The target was the ribonuclease VapC from Pseudomonadota.

Target sequence: MILVDSSVWIDFFRGGHSAPSLVLTQCLGDSSREVGMPDLVLFEVMRGFREGRLMREAQALMGALPQVEIGGAQNALQAAERYRRLRAAGRTVRSPIDILLASYCMTHGHVLLHRDADFESLKDLGGLDTWPQ

Starting binder sequence: DEEEEEEAEALFDELMKEAKEIKKEDRASGKSGDSRHAFAELFVKVFSLLLNKLDDDDFDFDFFAQ

Predicted structure:
């Protein structure tokens, strides 16, 4: 399954001309590639909408994708452990949701579609399949 | 544009019908592959129409500059 970071979704909403946004469009249109929607990514994206018809349409569209729960206790503990390893190596990750998303992908063998430089530190842990690499 | 909005609503309704069919087919072990292909095509079309209407009055793009 492909999981997509909020920054790629937001860029896709902005017009979608970046390379990660174009990859997202291709994945959404490919029935052999399943794009999942993490609960915490849904939160990050949906909090950016103002009340209205377009918010409700976006909610329904993103809700039609396979739902993935990354906010559970098991992933929280695994992400905390991975975070401690990064800090011990002198790396920083500012977003708790980025850590939870990357950790979930590492544990379950999902591909992470991203554009945020903060994921570069998480790649150093190994076992994170990403686009871009 | 009024015609574009009517087309978008019709495509959205069709997408939701395909999503319901996928859930039924998964339970009945039917031909879910055909429904998933139709869903993927409709999803991109409907989402693209939504994106054409989206602007700063609907979504705060600067909210994520942190």
């Amino acid at each position: 399954m492909i999981l997509v970071d909020s920054s790629v979704w937001i860029d896709f909403f902005r017009g979608g001309h970046s390379a990660p946004s174009l990859v997202l469009t291709q994945c959404l249109g490919d029935s052999s590639r399943e794009v999942g929607m993490p609960d915490l990514v849904l939160f990050e994206v949906m909090r950016g909408f103002r009340e209205g018809r377009l918010m409700r349409e976006a909610q329904a569209l993103m809700g039609a994708l396979p739902q993935v729960e990354i906010g559970g206790a098991q992933n929280a503990l695994q992400a905390a452990e991975r975070y401690r390893r990064l800090r011990a190596a002198g790396r920083t990750v500012r977003s708790p949701i980025d850590i939870l998303l990357a950790s979930y992908c590492m544990t379950h063998g999902h591909v992470l579609l991203h554009r945020d430089a903060d994921f570069e530190s998480l790649k150093d842990l190994g076992g994170l399949d990403t686009w871009p690499q | 544009d009024e015609e574009e909005e009517e087309e978008a609503e019709a495509l959205f309704d069709e997408l939701m019908k395909e999503a319901k069919e996928i859930k039924k087919e998964d339970r009945a072990s039917g031909k879910s592959g055909d429904s998933r292909h139709a869903f993927a095509e409709l999803f991109v079309k409907v989402f693209s129409l939504l994106l054409n209407k989206l602007d700063d009055d609907d979504f705060d793009f600067d909210f994520f500059a942190q």

Nothing was measured at the bench; every structure and every effect on binding was a model's prediction.

## Mutant 1

Glu5→Ser + Ala40→Leu altered both helices of the binder. Glu5, in the first, grazed target Arg53, while Ala40, in the second, lay against target Gly29 and Ser31. Owing to these substitutions, the predicted complex weakened relative to the starting design. No reliable binding geometry emerged. Leucine may have been too large for the close approach at position 40, although its effect was not isolated.

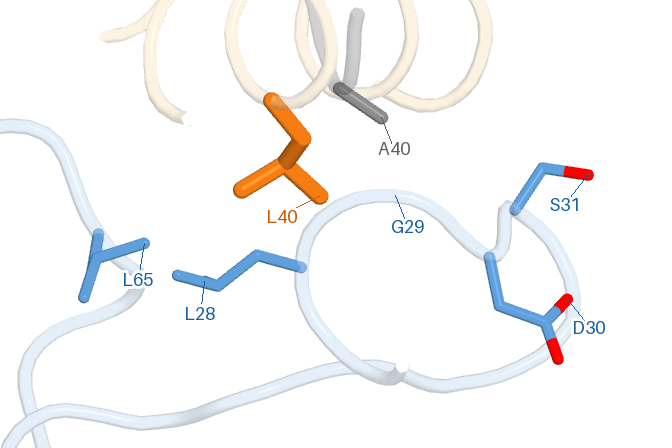
Ala40→Leu near target Gly29 and Ser31, with the old side chain in gray, the new one in orange and target residues in blue. Only one of the repeated predictions is pictured each time, with dashes for its possible hydrogen bonds; the description keeps to bonds found in a majority of the models.

## Mutant 2

In His37→Lys + Asp58→Asn, the histidine had only brushed target Ser31. The aspartate, in the binder's C-terminal loop, had paired backbone to backbone with target Arg50 and rested on target Leu54. Binding was expected to stay about level with the starting design, which was retained. Both new residues kept the old contacts, plausibly because a main-chain hydrogen bond needs no side-chain charge.

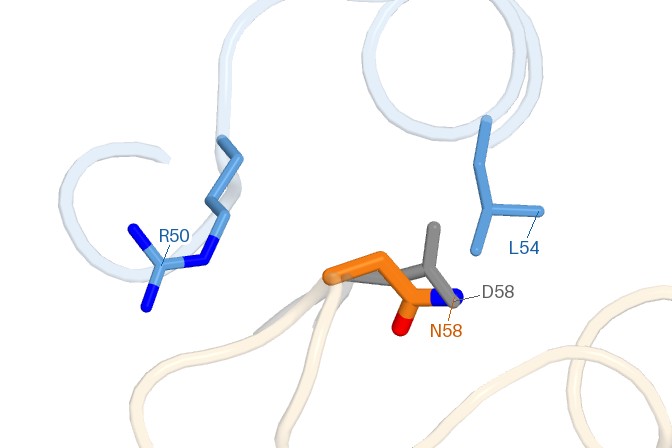
Asp58→Asn beside target Arg50 and Leu54.

## Mutant 3

Leu51→Ile + Asp58→Tyr changed a leucine lying on target Phe12 and Phe13, and the aspartate paired with target Arg50. The prediction was a regression from the starting design. The binder could not be placed with confidence. Isoleucine, branched nearer the backbone, may have fitted the rings poorly, or tyrosine may have crowded the loop.

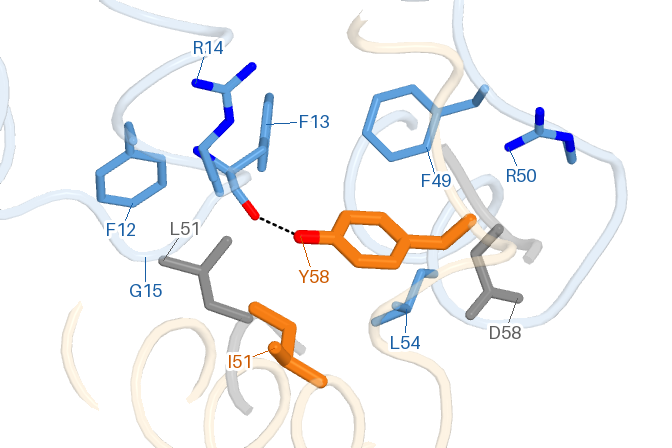
Leu51→Ile + Asp58→Tyr with target Phe12, Phe13, Arg50 and Leu54.

## Mutant 4

Ala40→Met + Phe47→Tyr replaced the alanine facing target Gly29 and Ser31 and a ring nestled among target Trp9, Phe12, Phe13, Leu61 and Met62. With this pair, the modelled complex weakened, and its arrangement became uncertain. Burying a hydroxyl among nonpolar groups is costly, but crowding at position 40 was an equally plausible cause.

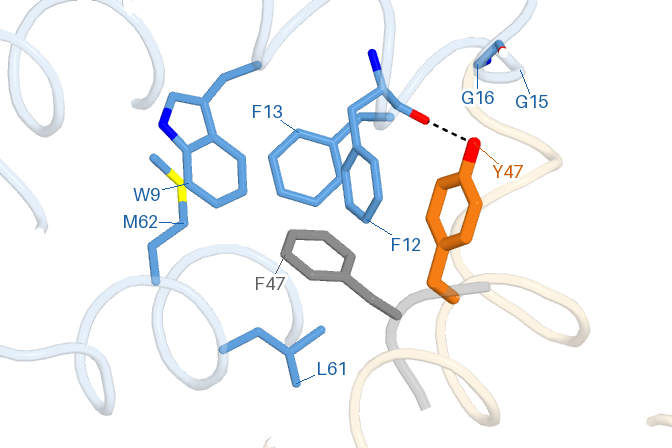
Phe47→Tyr among target Trp9, Phe12, Phe13, Leu61 and Met62.

## Mutant 5

Leu50→Glu + Phe63→Tyr involved a leucine that met target Glu57, Ala58 and Leu61, and a phenylalanine that lay on target Arg47. Binding was expected to decrease relative to the starting design. No dependable pose was found. Glutamate would have brought a negative charge onto a largely nonpolar patch beside target Glu57, a likely penalty whatever the tyrosine contributed.

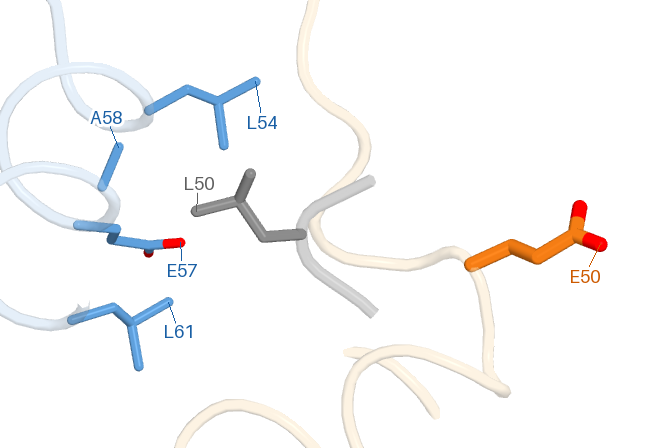
Leu50→Glu, laid onto the earlier design's pose, near target Glu57, Ala58 and Leu61.

## Mutant 6

Leu50→Asp + Lys53→Asn changed the same leucine and a lysine that formed a salt bridge with target Glu57, touched target Leu54 and sat near the like-charged target Arg53. The computed result was a step back, with no well-defined complex. As with glutamate, an acid at position 50 probably sacrificed hydrophobic contact, though the asparagine could have shared the blame.

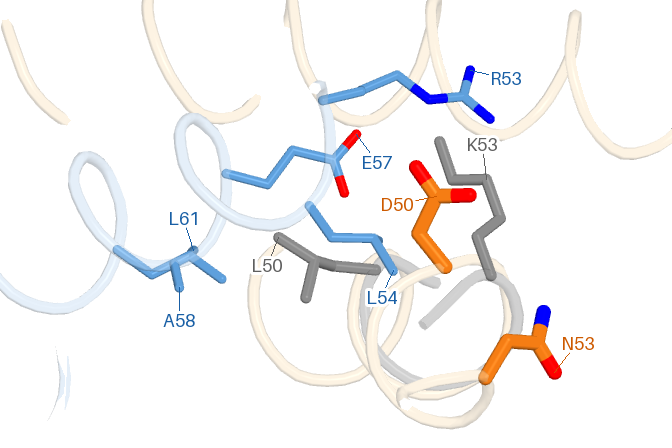
Leu50→Asp + Lys53→Asn facing target Arg53, Leu54, Glu57 and Leu61.

## Mutant 7

Before Phe43→Tyr + Asp58→Glu, the ring sat against target Leu28, Leu61 and Leu65, and the aspartate paired with the backbone of target Arg50. The substitutions weakened the predicted complex and left the binder's position unresolved. A leucine cluster offers a hydroxyl no side-chain partner, which may explain the loss; the longer acid was not tested alone.

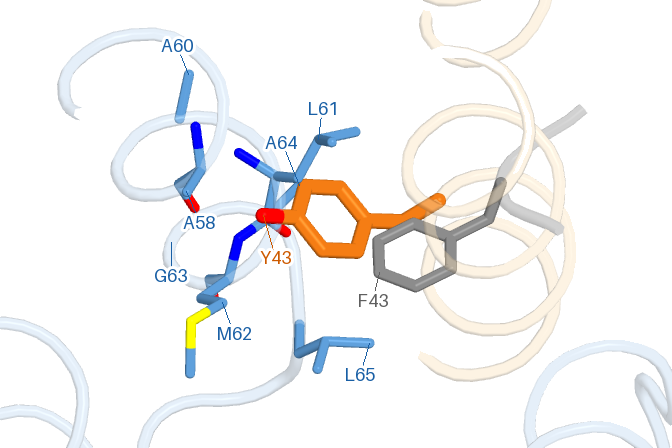
Phe43→Tyr, superimposed on the earlier design's pose, near target Leu61, Ala64 and Leu65.

## Mutant 8

Val44→Gly + Leu51→Tyr + Phe61→Met altered nonpolar contacts: valine with target Leu28, leucine with target Phe12 and Phe13, and phenylalanine with target Phe13 and Arg14. Binding was expected to fall below that of the starting design. No trustworthy structure was available to separate the causes. Glycine could have loosened the helix, and tyrosine could have overfilled the space at position 51.

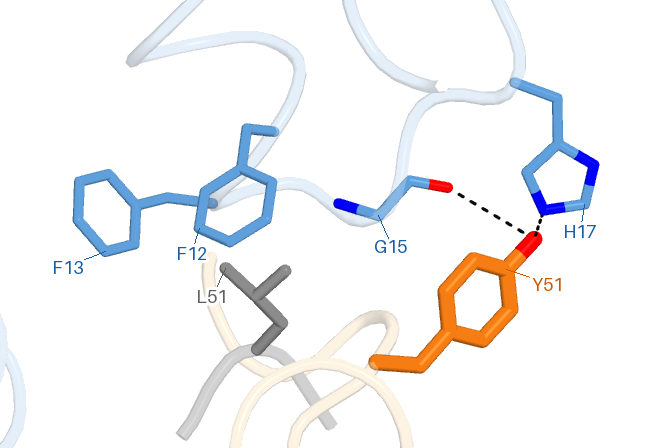
Leu51→Tyr beside target Phe12, Phe13, Gly15 and His17.

## Mutant 9

Lys53→Gln + Ala65→Asp changed the lysine lying near target Arg53, Leu54 and Glu57, and an alanine with no persistent target contact. The prediction was an improvement, and this mutant became the best design so far. Gln53 hydrogen-bonded to target Arg53 and still touched target Leu54, while Asp65 formed a salt bridge with target Arg14. Relief of repulsion and the new polar interactions together apparently outweighed the lost bridge to target Glu57.

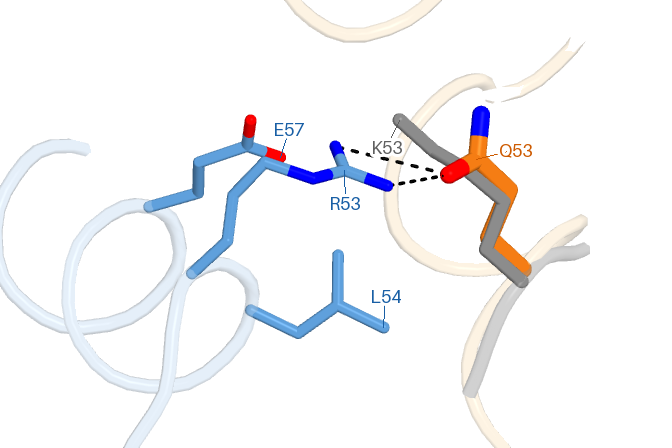
Lys53→Gln with target Arg53, Leu54 and Glu57.

## Mutant 10

Gln53→Phe + Phe63→Asp replaced the glutamine bonded to target Arg53 and the ring on target Arg47. Owing to this pair, the modelled complex weakened greatly against the best design so far. No convincing pose remained. Phenylalanine could not supply the amide's hydrogen bond, and aspartate presumably covered the arginine less well than a nonpolar group, despite its complementary charge.

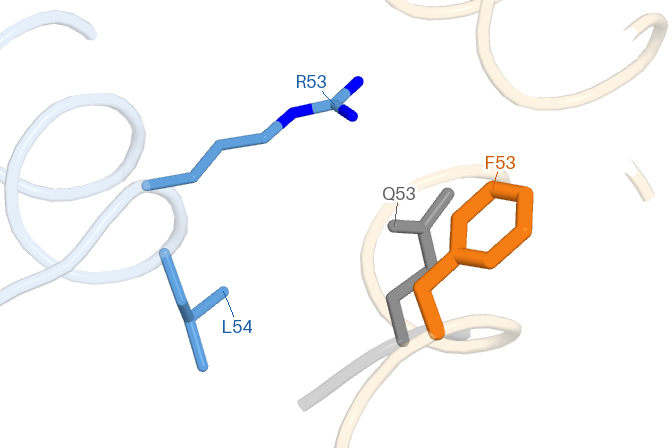
Gln53→Phe beside target Arg53 and Leu54.

## Mutant 11

In Val46→Phe + Leu54→Ile, the valine had touched target Leu61, and the binder's leucine had rested among target Phe13, Phe49 and Leu54. Binding was expected to decrease sharply. The model could not settle on a complex. The ring may have been too bulky for position 46, or the pocket around the leucine may have been sensitive to branching.

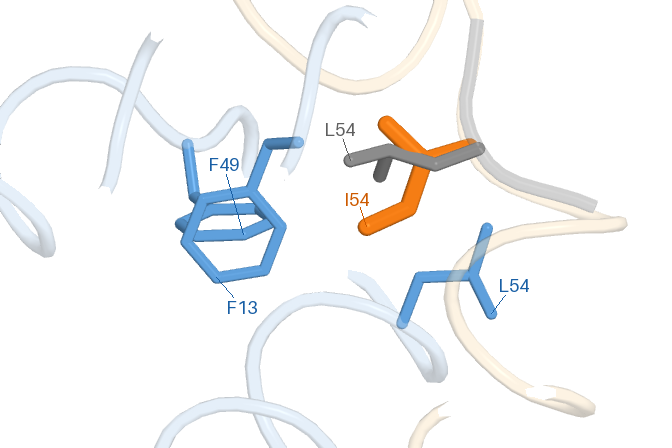
Binder Leu54→Ile among target Phe13, Phe49 and Leu54.

## Mutant 12

Ala40→Val + Leu54→Met changed that same binder leucine and the alanine against target Gly29 and Ser31. The computed outcome was a large regression, without a reliable geometry. Valine, leucine and methionine at position 40 had now all accompanied losses, suggesting little room there, although each came with another substitution.

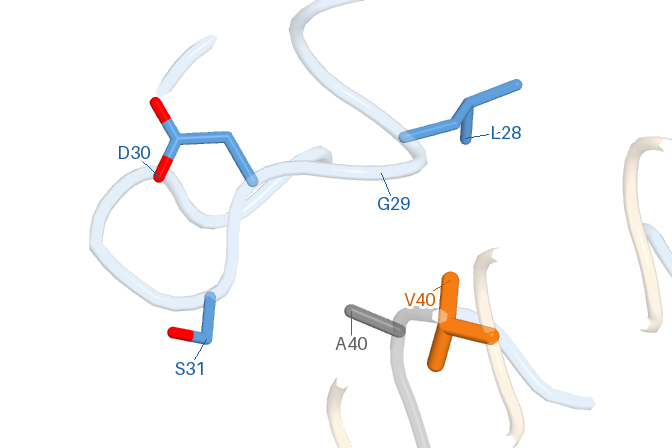
Ala40→Val, laid onto the earlier design's pose, near target Gly29, Asp30 and Ser31.

## Mutant 13

Asp58→Asn + Asp65→Asn turned two loop acids into amides, the first paired with the backbone of target Arg50 and the second bridged to target Arg14. As a result, the predicted complex weakened. Asn58 kept the earlier contacts, whereas Asn65 offered target Arg14 only a hydrogen bond. Since Asp58→Asn had been tolerated in mutant 2, the lost charge at position 65 was the likelier cause.

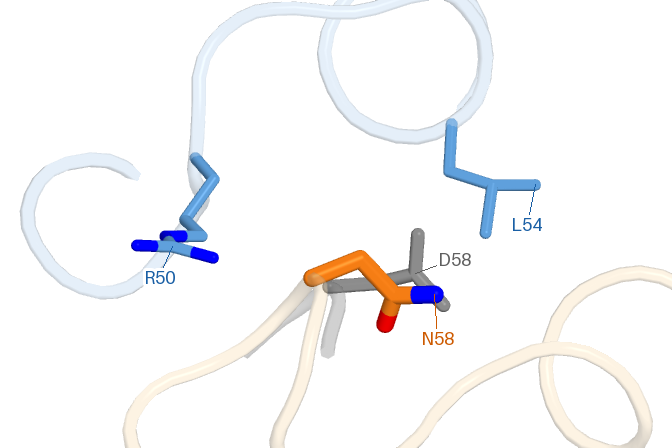
Asp58→Asn next to target Arg50 and Leu54.

## Mutant 14

Glu9→Lys + Phe64→Lys replaced a glutamate that touched target Arg53 and bridged to target Arg56, and a ring set against target Ile10, Glu44 and Gly48. Binding was expected to drop far below that of the best design so far. The binder had no credible placement. Lys9 may have been repelled by the arginines, and Lys64 may have been a poor replacement for a flat aromatic surface.

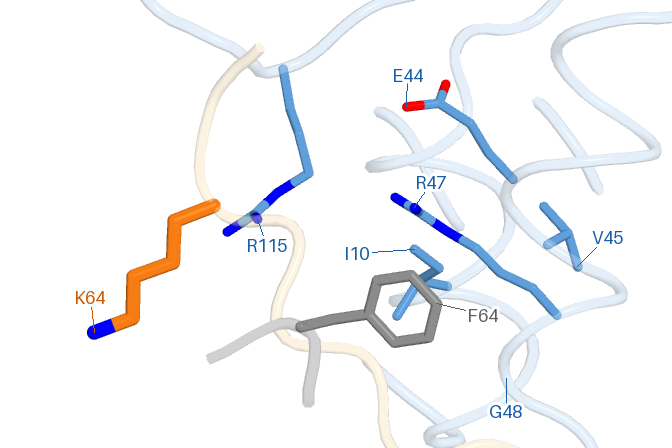
Phe64→Lys, superimposed on the earlier design's pose, near target Ile10, Glu44, Arg47 and Gly48.

## Mutant 15

In Val44→Leu + Asp57→Lys, the valine had lain on target Leu28 and Gly29, while the aspartate had only skimmed target Arg50. The model predicted an improvement, and both substitutions were carried forward. Leu44 reached target Thr25 as well as Gly29, and Lys57 remained at the fringe of target Arg50. Leucine's longer reach and greater helix propensity offered a possible explanation, but a contribution from the charge reversal could not be excluded.

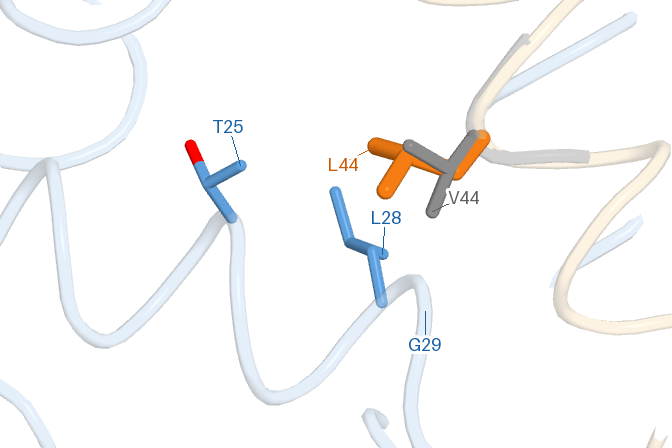
Val44→Leu with target Thr25, Leu28 and Gly29.

## Mutant 16

Val46→Leu + Phe47→Met changed neighbours in the second helix. The valine had met target Leu61, and the ring target Trp9, Phe12, Phe13, Leu28 and Leu61. Owing to these substitutions, the modelled complex strengthened, giving a new best design so far. Leu46 stayed on target Leu61, and Met47 lay against target Phe12, Phe13 and Leu61. The contacts alone did not explain the gain; flexible methionine and the larger leucine may simply have fitted better together.

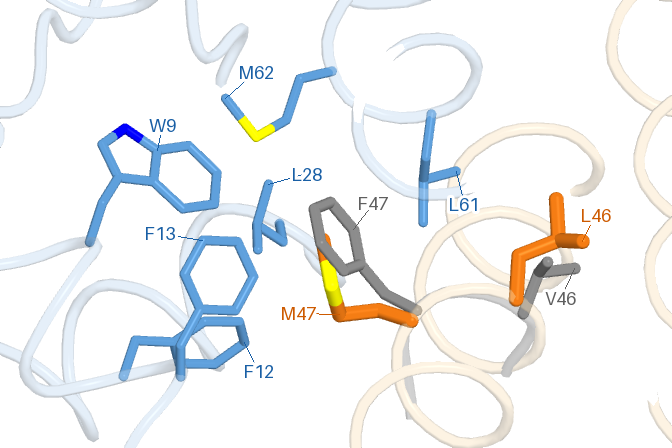
Val46→Leu + Phe47→Met near target Trp9, Phe12, Phe13 and Leu61.

## Mutant 17

Glu9→Asp + Asp60→Glu altered length while conserving charge. Glu9 had formed a salt bridge with target Arg53, and Asp60 had bridged to target Arg50 while pairing with the backbone of target Gly48. The prediction was a regression from the best design so far. Both salt bridges disappeared and Asp9 sat near the like-charged target Glu57, although the backbone pairing survived. These ion pairs seemed to depend on reach as well as charge.

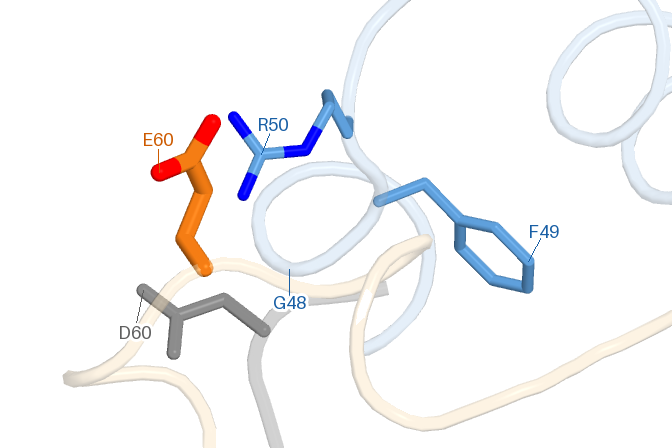
Asp60→Glu beside target Gly48, Phe49 and Arg50.

## Mutant 18

Met47→Val + Asp56→Tyr replaced the methionine on target Phe12, Phe13 and Leu61, and an aspartate with a backbone hydrogen bond to target Arg50. With these changes, the predicted complex weakened severely and lost any clear arrangement. Valine was perhaps too short for a site that had accepted phenylalanine and methionine, though tyrosine might also have disturbed the loop.

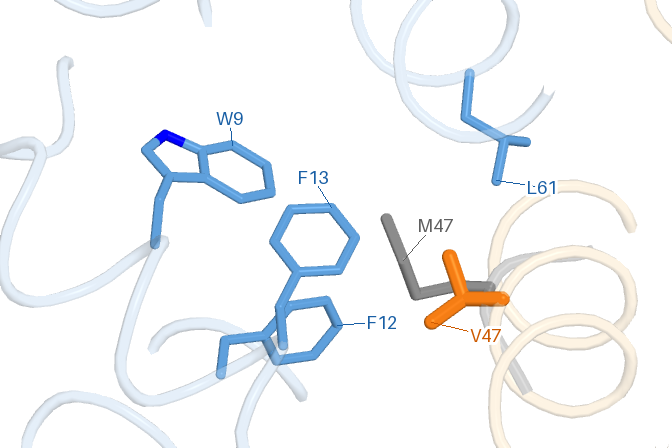
Met47→Val among target Trp9, Phe12, Phe13 and Leu61.

## Mutant 19

Phe39→Tyr + Phe63→Leu + Phe64→Tyr changed rings that had rested, respectively, on target Ala64, on target Arg47, and on target Ile10 and Gly48. Binding was expected to increase relative to the best design so far, and all three substitutions were kept. Tyr39 scarcely reached target Ala64, and Leu63 stayed on target Arg47. Tyr64 preserved the ring's packing and hydrogen-bonded to the target backbone at Glu44, Val45 and Gly48. A hydroxyl with ready partners was a plausible source of the gain, though it was not tested separately.

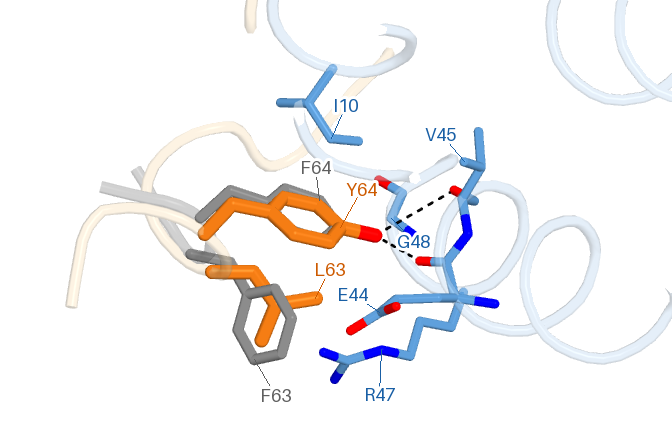
Phe63→Leu + Phe64→Tyr with target Ile10, Glu44, Val45, Arg47 and Gly48.

## The resulting design

Mutant 19 was the best overall, with a confidently modelled interface and predicted binding far better than at the start. It combined the substitutions of mutants 9, 15, 16 and 19.

Final binder sequence: DEEEEEEAEALFDELMKEAKEIKKEDRASGKSGDSRHAYAELFLKLMSLLLNQLDDKDFDFDLYDQ

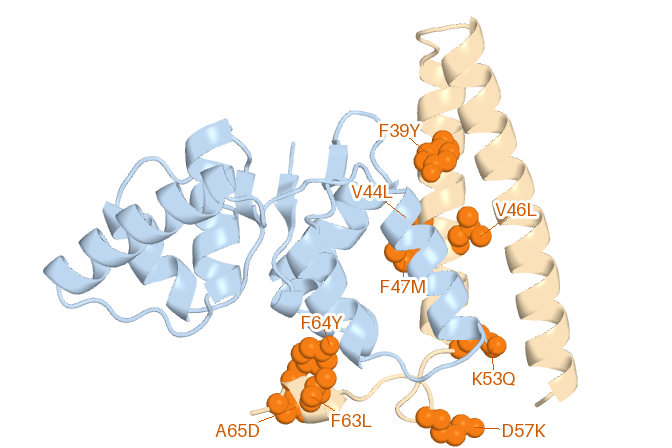
The whole final complex, with the target in pale blue, the binder in pale orange and side chains that differ from the start as orange spheres.

The predictions favored a nonpolar binder face over target Trp9, Phe12, Phe13, Leu28, Leu61 and their neighbours, built from Phe43, Met47 and leucines at positions 44, 46, 50, 51 and 54. Beyond it, binder residues 58 and 60 paired with the backbone of target Arg50 and Gly48, accompanied by nonpolar Phe59, Phe61 and Leu63. Polar groups were favored where partners awaited them: Gln53 at target Arg53, Tyr64 at the target backbone, and Asp65 at target Arg14.

Because substitutions always came in groups, the warnings remained inferences. The predictions argued against enlarging Ala40, placing an acid at position 50, adding hydroxyls at 43 or 47, reshaping the binder's Leu51 or Leu54, putting charges at 63 or 64, and changing the lengths of Glu9 and Asp60. They favored a closely fitted hydrophobic centre, bordered by polar side chains of suitable length to meet the target's arginines.